# A minibinder for a springtail ferric-chelate reductase

The target was putative ferric-chelate reductase 1 from Folsomia candida, possibly a single domain of it.

Target sequence: MRNRVVCLLIIVMNSGNRVHFADSFSVSVPATRSVCKSMKPGHDQYKPQASSSSPGNVTTDITQVRGGETVDVTIYARNGEKFKGFYIQARDEKGAPIGTFNENTYVKTHSCGGIKSNAAHHVNSEDKTKVQVSWTAPANYNGRVQILATIVQRFNTYWTGIKANAISVVG

Starting minibinder sequence: MSERERRRLLRRFRRIGRRAGYTEKIVAQMVNFHKGGFVFYEEIIEELTAEDLRRMIAILREDIREDREIAAAQ

Backbone model:
């Protein structure tokens, strides 16, 4: 039987995902690795739409930053469009997720490859037109960083591979 | 009272999903997404609150309506 026990802090709590004290043992390690690589939601039956038809985009406030400094990342919908979910990574030139996103009222994070908070996603599925989150560049990195986003308009309709302009991180 | 209502809503939620042709796995994925999950994990639908179930019933009906509209347009 499953030990969601841990956290009997807990409380109510023999629950799946929503058990905030126990959510760490509700998540399959293989599923996490898959999402970290593909940036697809866990909606296995549905495939992403062509990137050119995306209802929105991702941008940053600046495109050059020193290691340890922050960049404001914005996901937004085109005029008249909305989205319910999103997922963001910042990837180095080898495709590895790097840096750290800061959680806020609208953004949760999780860890890819054992690096804390290097991926960010929605907290609920309310319709959104704009979400902002800060990203902190790694302290000792030199190179280009690609912000990538997945935008989820509805459960069965999403786009991956949405790119901001590259960021140069200098020392 | 609250538990009786919750069980009634749970039965209704499952019935709507079945009649739409959604598997229990797909319904669990929908719940996961709408509650802010991005990594799929097993959602225990039996443990949803009555408030969650009311919200999910409304969402499920809207998703079904949208699917029908898209299919009719194709």
């Amino acid at each position: 039987m499953r030990n969601r026990v841990v956290c009997l802090l807990i409380i109510v709590m023999n629950s799946g995902n929503r058990v905030h004290f126990a959510d760490s043992f509700s998540v399959s390690v293989p599923a996490t690795r898959s999402v970290c690589k593909s940036m697809k939601p866990g909606h296995d039956q549905y495939k992403p739409q062509a990137s050119s038809s995306s209802p929105g985009n991702v941008t940053t406030d600046i495109t050059q930053v020193r290691g340890g400094e922050t960049v404001d990342v914005t996901i937004y919908a085109r005029n008249g469009e909305k989205f319910k979910g999103f997922y963001i990574q910042a990837r180095d030139e080898k495709g590895a997720p790097i840096g750290t996103f800061n959680e806020n009222t609208y953004v949760k994070t999780h860890s890819c490859g054992g690096i804390k908070s290097n991926a960010a996603h929605h907290v609920n599925s309310e319709d959104k037109t704009k979400v902002q989150v800060s990203w902190t560049a790694p302290a000792n990195y030199n190179g280009r960083v690609q912000i990538l986003a997945t935008i989820v308009q509805r459960f069965n309709t999403y786009w991956t591979g949405i790119k901001a302009n590259a960021i140069s991180v200098v020392g | 009272m609250s538990e009786r209502e919750r069980r009634r809503l749970l039965r209704r939620f499952r019935r709507i999903g079945r009649r739409a042709g959604y598997t229990e796995k797909i319904v669990a994925q929908m719940v996961n997404f709408h509650k802010g999950g991005f990594v799929f994990y097993e959602e225990i639908i039996e443990e949803l609150t009555a408030e969650d179930l009311r919200r999910m019933i409304a969402i499920l009906r809207e998703d079904i309506r949208e699917d029908r509209e898209i299919a009719a347009a194709q």

Nothing was tested at the bench, and all structures and changes in binding described here were computed.

## The binder's second helix and its neighbors

The first variant changed binder glycine 36 to serine and isoleucine 44 to tyrosine. Predicted affinity fell sharply, so the starting design remained the template, the best design so far and the basis for each new variant. Gly36, in a loop just after helix 2, had made a backbone hydrogen bond to target His121, whereas Ile44 in helix 3 only grazed target Arg4. The variant could not be placed reliably on the target. Glycine allows backbone angles that other residues resist, which may have mattered, but either replacement could have been responsible.

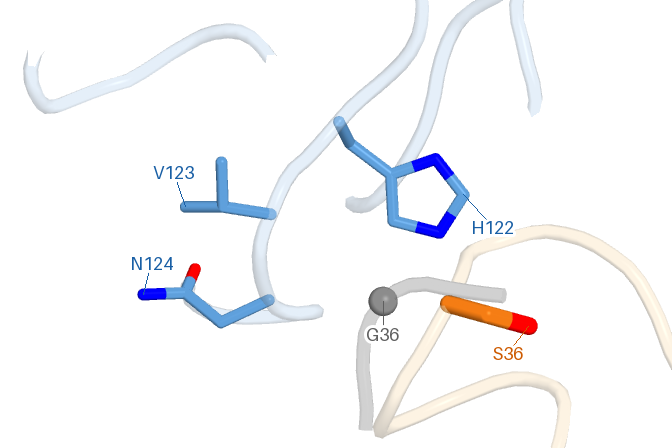
Glycine 36 to serine, laid onto the template's pose near target His122, Val123 and Asn124, with the old side chain gray, the new one orange and target residues blue. Throughout, dashed lines are the polar contacts of just the one model drawn; the description keeps to bonds found in a majority of the models.

Replacing glutamine 29 with serine and alanine 58 with arginine was predicted to be neutral, and neither was kept. Gln29 in helix 2 had hydrogen-bonded to the backbone of target Gly42 and rested against target His43 and Phe155. The shorter serine retained the bond and the His43 contact but no longer reached Phe155. Position 58 in helix 4 had no steady partner in either form. The binder shifted, and gains elsewhere, including its Asp63 meeting Phe155, may have offset the losses.

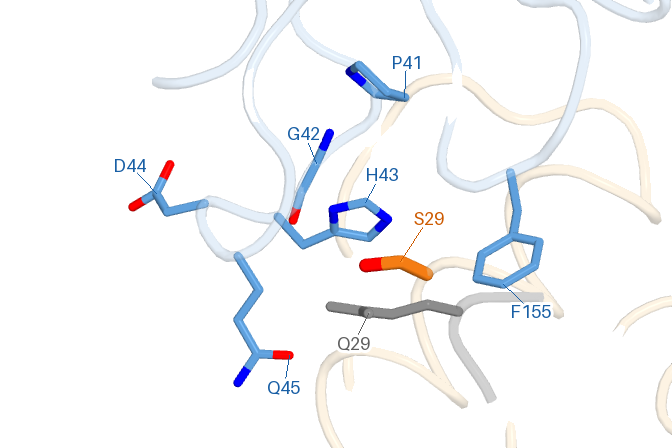
Glutamine 29 to serine, beside target Gly42, His43 and Phe155.

Phenylalanine 33 to tyrosine, together with isoleucine 44 to valine, gave a far poorer predicted binder with no dependable placement. Phe33 in helix 2 had been surrounded by target His43, Lys84, Gly85, His122, Ser125, Val152 and Phe155, with its backbone hydrogen-bonded to His122. Such an enclosed site may have had no room or partner for an added hydroxyl, though a contribution from Val44 could not be excluded.

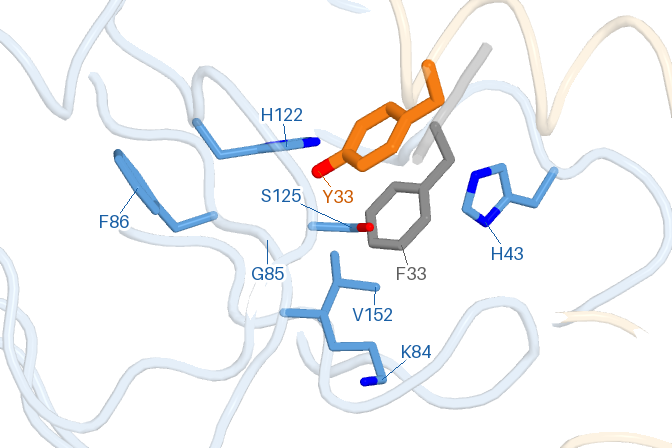
Phenylalanine 33 to tyrosine, laid onto the template's pose among target His43, Lys84, His122 and Val152.

Changing isoleucine 26 to tyrosine left predicted binding about the same and was not adopted. Ile26 in helix 2 had touched target Gln45 and Phe155. Tyrosine stayed against Phe155 and both contacted and hydrogen-bonded to target Tyr46. As the binder moved, its Gln29 gained a hydrogen bond to Gln45, while its Lys25 lost a salt bridge to target Asp44. The position evidently had room for a ring, but the exchange brought no net gain.

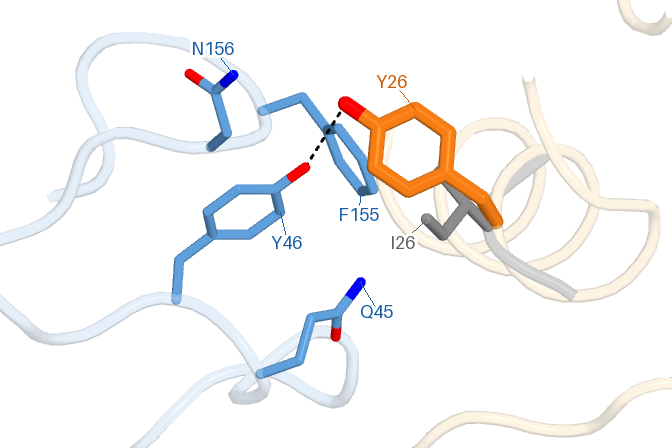
Isoleucine 26 to tyrosine, with target Gln45, Tyr46 and Phe155.

Isoleucine 26 to threonine, paired with glycine 36 to serine, was computed to be highly unfavorable. No trustworthy pose remained. Threonine offered less nonpolar surface for target Phe155, and serine again altered the binder loop at target His121. Ser36 was common to this variant and the first, which made it the likelier cause without isolating it.

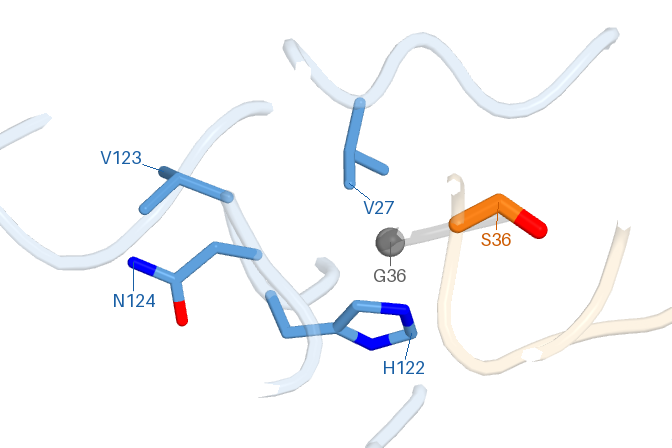
Glycine 36 to serine, near target Val27, His122, Val123 and Asn124.

With histidine 34 changed to serine, predicted binding was much weaker, and the binder had no well-defined position. His34 in helix 2 had lain against target Ser125 and hydrogen-bonded to it. Serine can also form hydrogen bonds, but probably lacked the reach and ring surface to stand in. Even a residue with a short contact list could therefore matter greatly.

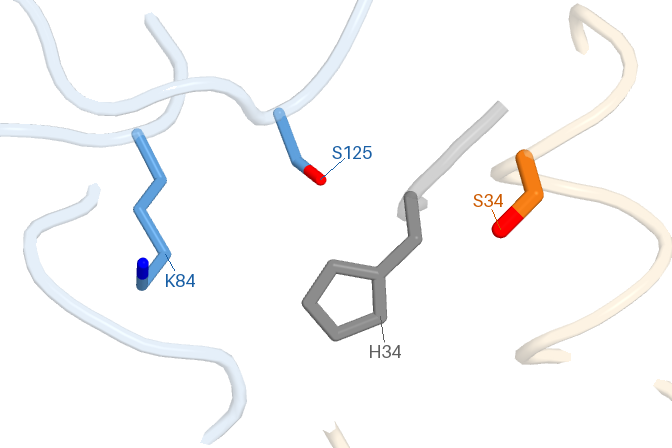
Histidine 34 to serine, laid onto the template's pose beside target Lys84 and Ser125.

## Helix 4 and the loop after helix 2

Aspartate 52 to glutamate raised predicted affinity, and this variant became the template. Neither residue, in helix 4, made a steady contact with the target. The binder settled differently: its Phe38 gained target Val152, while its Lys25, Phe33 and Tyr41 lost target Asp44, His43 and Val27, respectively. Glutamate generally suits helices better than aspartate, but the contacts did not explain the improvement.

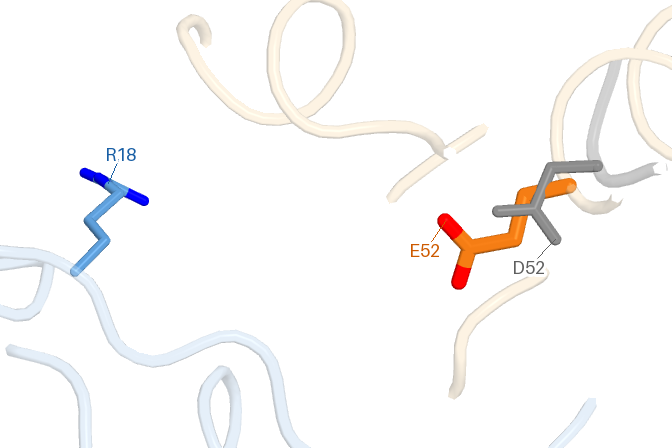
Aspartate 52 to glutamate, shown with target Arg18.

The combination of phenylalanine 40 to leucine and isoleucine 44 to tyrosine was predicted to be deleterious. In the template, the loop residue Phe40 leaned on target His43; in the shifted variant, leucine met target Ser28 instead. Position 44 had no lasting contact before or after. Binder Lys25 and Phe33 recovered their earlier partners, yet this did not compensate. Losing the ring at 40 may have been the cost, though the two effects could not be separated.

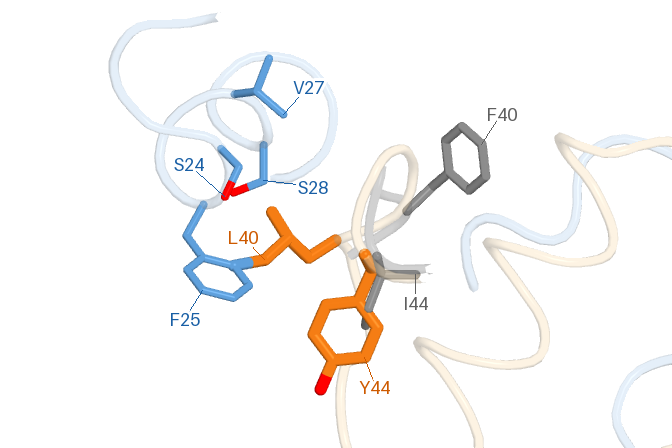
Phenylalanine 40 to leucine and isoleucine 44 to tyrosine, with the old binder laid onto the new pose near target Phe25, Val27 and Ser28.

Methionine 30 to phenylalanine and phenylalanine 38 to tryptophan together made a better predicted binder, and both entered the template. Position 30 in helix 2 touched target Phe155 before and after, now ring against ring. The loop residue Phe38 had occupied a pocket formed by target Val35, Lys40, Pro41, Phe86, Tyr87, His122, Thr150 and Val152. Tryptophan kept all these contacts, added target His121 and hydrogen-bonded to the Lys40 backbone. Its larger ring, bearing an NH donor, plausibly suited a pocket with both nonpolar walls and an accessible backbone, although Phe30 may have shared the credit.

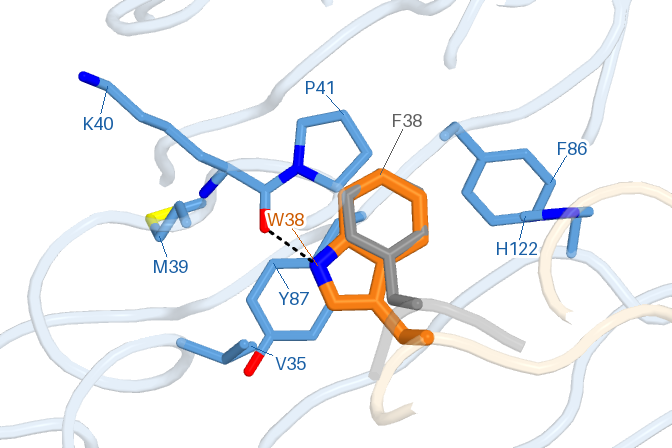
Phenylalanine 38 to tryptophan, among target Val35, Lys40, Pro41, Phe86, Tyr87 and His122.

## Around target Ser125

Predicted affinity dropped steeply when lysine 35 was changed to proline. Lys35, at the end of helix 2, had only brushed target Lys108 and Val123, yet the variant could not be positioned with any certainty. Proline restricts the backbone and lacks the amide hydrogen used in helices, so it probably distorted the stretch between binder His34 and Gly36.

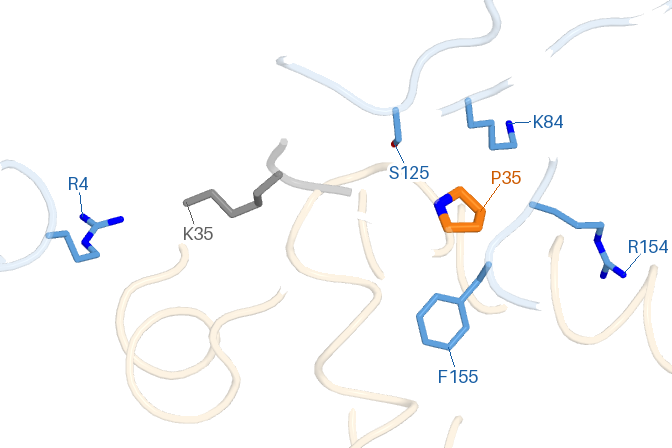
Lysine 35 to proline, laid onto the template's pose, with target Lys84, Ser125, Arg154 and Phe155.

Histidine 34 to phenylalanine was predicted to be strongly deleterious, and no reliable complex emerged. In this template, His34 had hydrogen-bonded to target Ser125 through both backbone and side chain. Phenylalanine preserved a ring but removed its nitrogens. Together with the serine result, this suggested that the site needed both the size and the polarity of histidine.

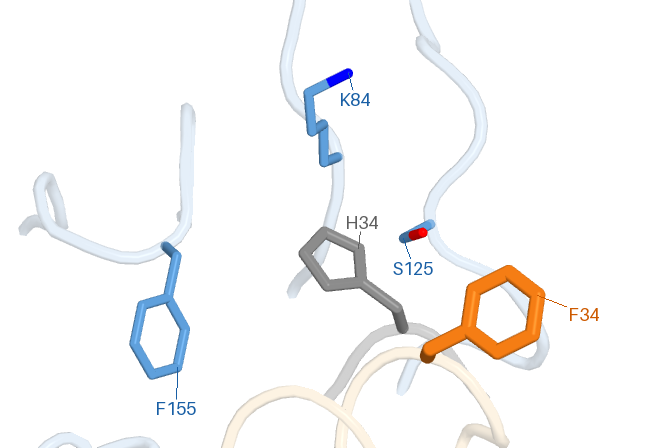
Histidine 34 to phenylalanine, laid onto the template's pose near target Lys84, Ser125 and Phe155.

A variant carrying phenylalanine 33 to histidine and histidine 34 to asparagine had far weaker predicted binding and no settled pose. The first replacement put a smaller, polar ring into the site beside target Gly85, His122 and Val152. The second kept hydrogen-bonding groups for target Ser125 but gave up the ring. Either could have been enough, and both fitted the earlier signs that these neighbors tolerated little change.

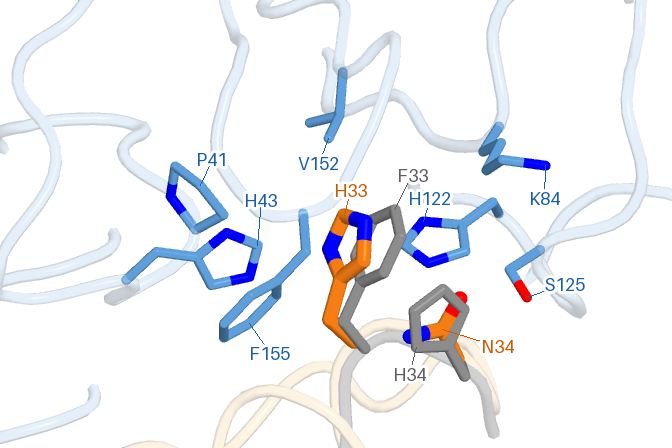
Phenylalanine 33 to histidine and histidine 34 to asparagine, laid onto the template's pose by target His43, His122, Ser125 and Val152.

Arginine 55 to lysine was computed to be neutral, and the template kept arginine. From helix 4, Arg55 had hydrogen-bonded to target Ser125, whereas lysine found no steady partner. That bond appeared dispensable, in contrast to what binder His34 offered the same serine.

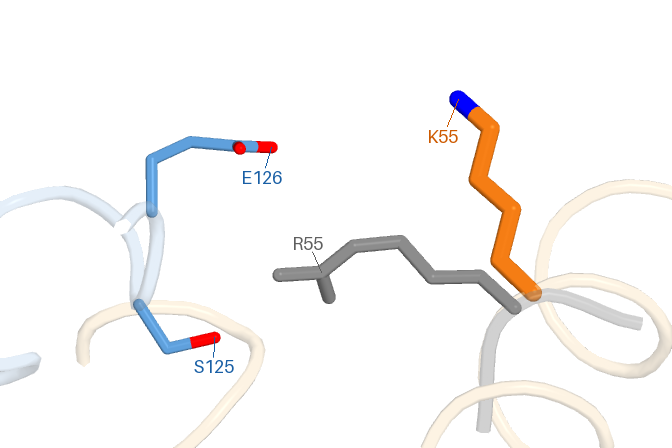
Arginine 55 to lysine, near target Ser125 and Glu126.

Predicted affinity rose with valine 31 to alanine and lysine 35 to methionine, and both were carried into the template. Position 31 in helix 2 had no steady target contact in either form, and Met35 only skimmed target Lys108 and Val123, as lysine had. Elsewhere, new hydrogen bonds joined binder Gln29 to target Gln45, the binder Gly36 backbone to Lys108, and the backbones of binder Trp38 and target Gly42. Binder Ile26 and Phe33 lost target Gln45 and Ser125, respectively. Alanine favors helices, and methionine removed a positive charge near Lys108; either may have helped the helix and loop seat.

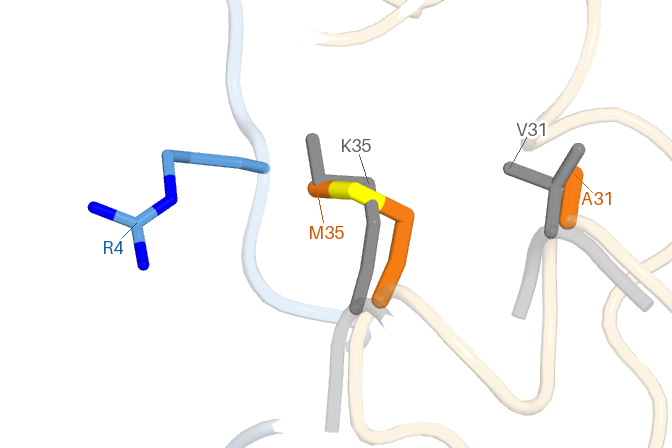
Lysine 35 to methionine and valine 31 to alanine, shown with target Arg4.

## Around target Phe155 and Arg154

Tyrosine 22 to isoleucine, made with leucine 48 to methionine, was computed to be very unfavorable. Both positions lay in binder loops. Tyr22 had rested on target Phe155, but isoleucine made no steady contact, and position 48 made none in either form. The binder adopted a different pose. Loss of the aromatic contact was one possible cause, and altered packing within the binder was another.

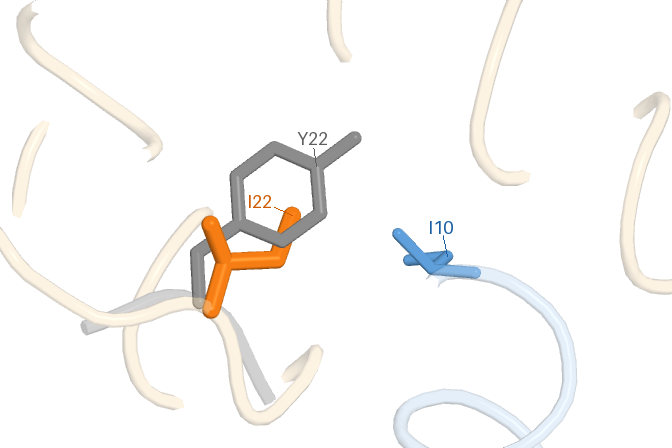
Tyrosine 22 to isoleucine, with the old binder laid onto the new pose near target Ile10.

Glutamine 29 to histidine and phenylalanine 30 to lysine yielded a much poorer predicted binder. His29 kept the bond to the target Gly42 backbone and the contact with target Phe155, but lost target His43 and the hydrogen bond to target Gln45. Lys30 still touched Phe155, though it brought a charge where methionine and phenylalanine had been nonpolar. The binder shifted, regaining some contacts but losing those from its Tyr22 to Phe155, its His34 backbone to target Ser125 and its Gly36 backbone to target Lys108. Since serine had been tolerated at 29, suspicion leaned toward Lys30, without proof.

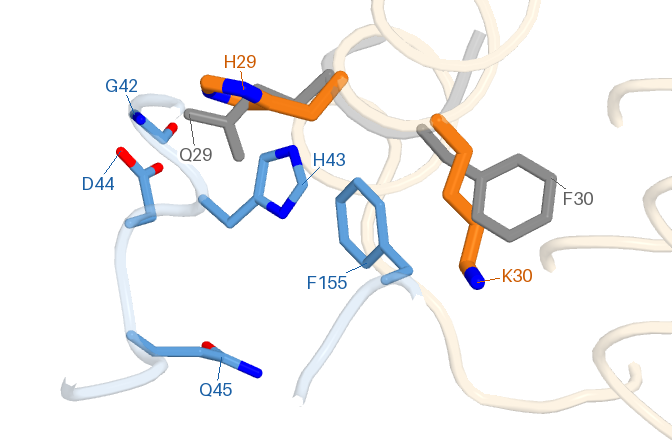
Glutamine 29 to histidine and phenylalanine 30 to lysine, beside target Gly42, His43, Gln45 and Phe155.

After glycine 36 to arginine and glutamate 66 to tryptophan, predicted binding was far weaker, with no credible placement. The Gly36 backbone had bonded to target Lys108 and His121, and Glu66 in helix 4 had formed a salt bridge with target Arg154. Tryptophan removed the charge needed for that bridge. Arginine, like serine, may have disrupted a loop shape that relied on glycine.

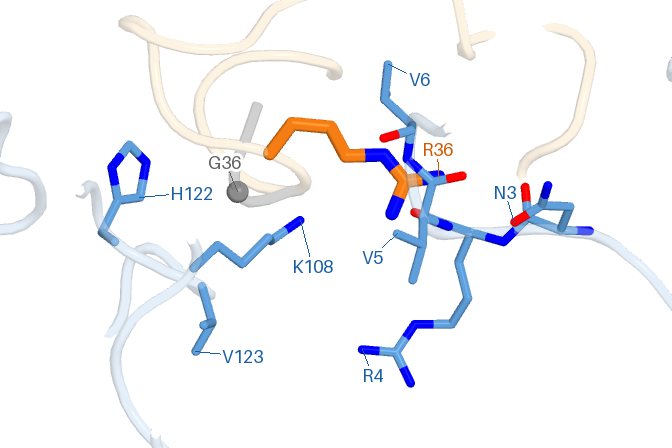
Glycine 36 to arginine, laid onto the template's pose near target Lys108, His122 and Val123.

## The pocket at target Phe86 and Tyr87

Isoleucine 26 to glutamine with tryptophan 38 to threonine lowered predicted affinity severely. Gln26 touched target Gln45 in place of Phe155. Thr38 reached only target His121, giving up the rest of the pocket and the hydrogen bonds to target Lys40 and Gly42. Binder Gln29 also lost target His43 and Gln45, and binder Val39 lost target Ala31. The emptied pocket was the likeliest explanation, though Gln26 may have added to the damage.

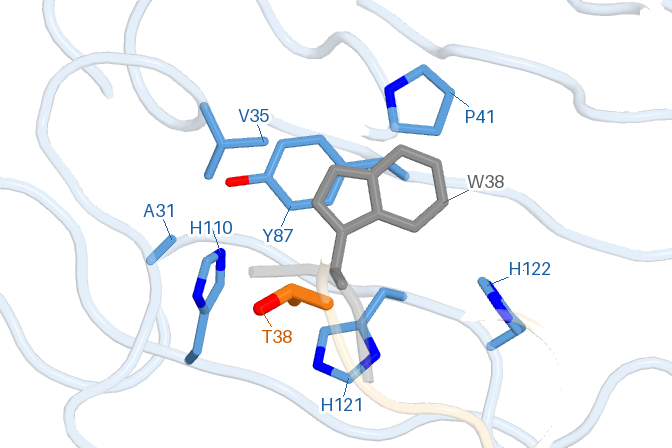
Tryptophan 38 to threonine, with target Val35, Pro41, Tyr87, His121 and His122.

## The whole interface

The best design combined methionine 30 to phenylalanine, valine 31 to alanine, lysine 35 to methionine, phenylalanine 38 to tryptophan and aspartate 52 to glutamate. It was a far better predicted binder than the start, with a confidently modelled interface.

Final sequence: MSERERRRLLRRFRRIGRRAGYTEKIVAQFANFHMGGWVFYEEIIEELTAEELRRMIAILREDIREDREIAAAQ

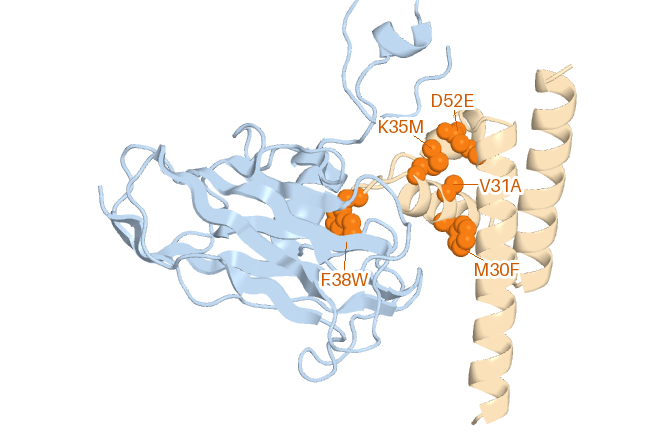
The final complex, with the target pale blue, the binder pale orange and side chains that differ from the start as orange spheres.

The predictions favored two aromatic anchors on the binder: tryptophan at 38, filling the pocket around target Pro41, Phe86 and Tyr87, and phenylalanine at 33, beside target Gly85, His122 and Val152. Between them, they favored histidine at 34 for target Ser125, a helix-compatible residue such as methionine at 35, and glycine at 36, though that glycine was never replaced alone.

Around target Phe155, the preferred binder side chains were aromatic or nonpolar, as at Tyr22, Ile26 and Phe30, with a hydrogen-bonding residue at 29 for the target Gly42 backbone. Binder Val39 covered the target helix at Ala31, Thr32 and Val35, while binder Glu66 and Asp67 paired with target Arg154, although their individual worth was not established.

The predictions argued most directly against replacing binder His34 or putting proline at 35. Paired replacements also warned against a small residue at 38, a more polar ring at 33, a charge at 30 and any side chain at 36.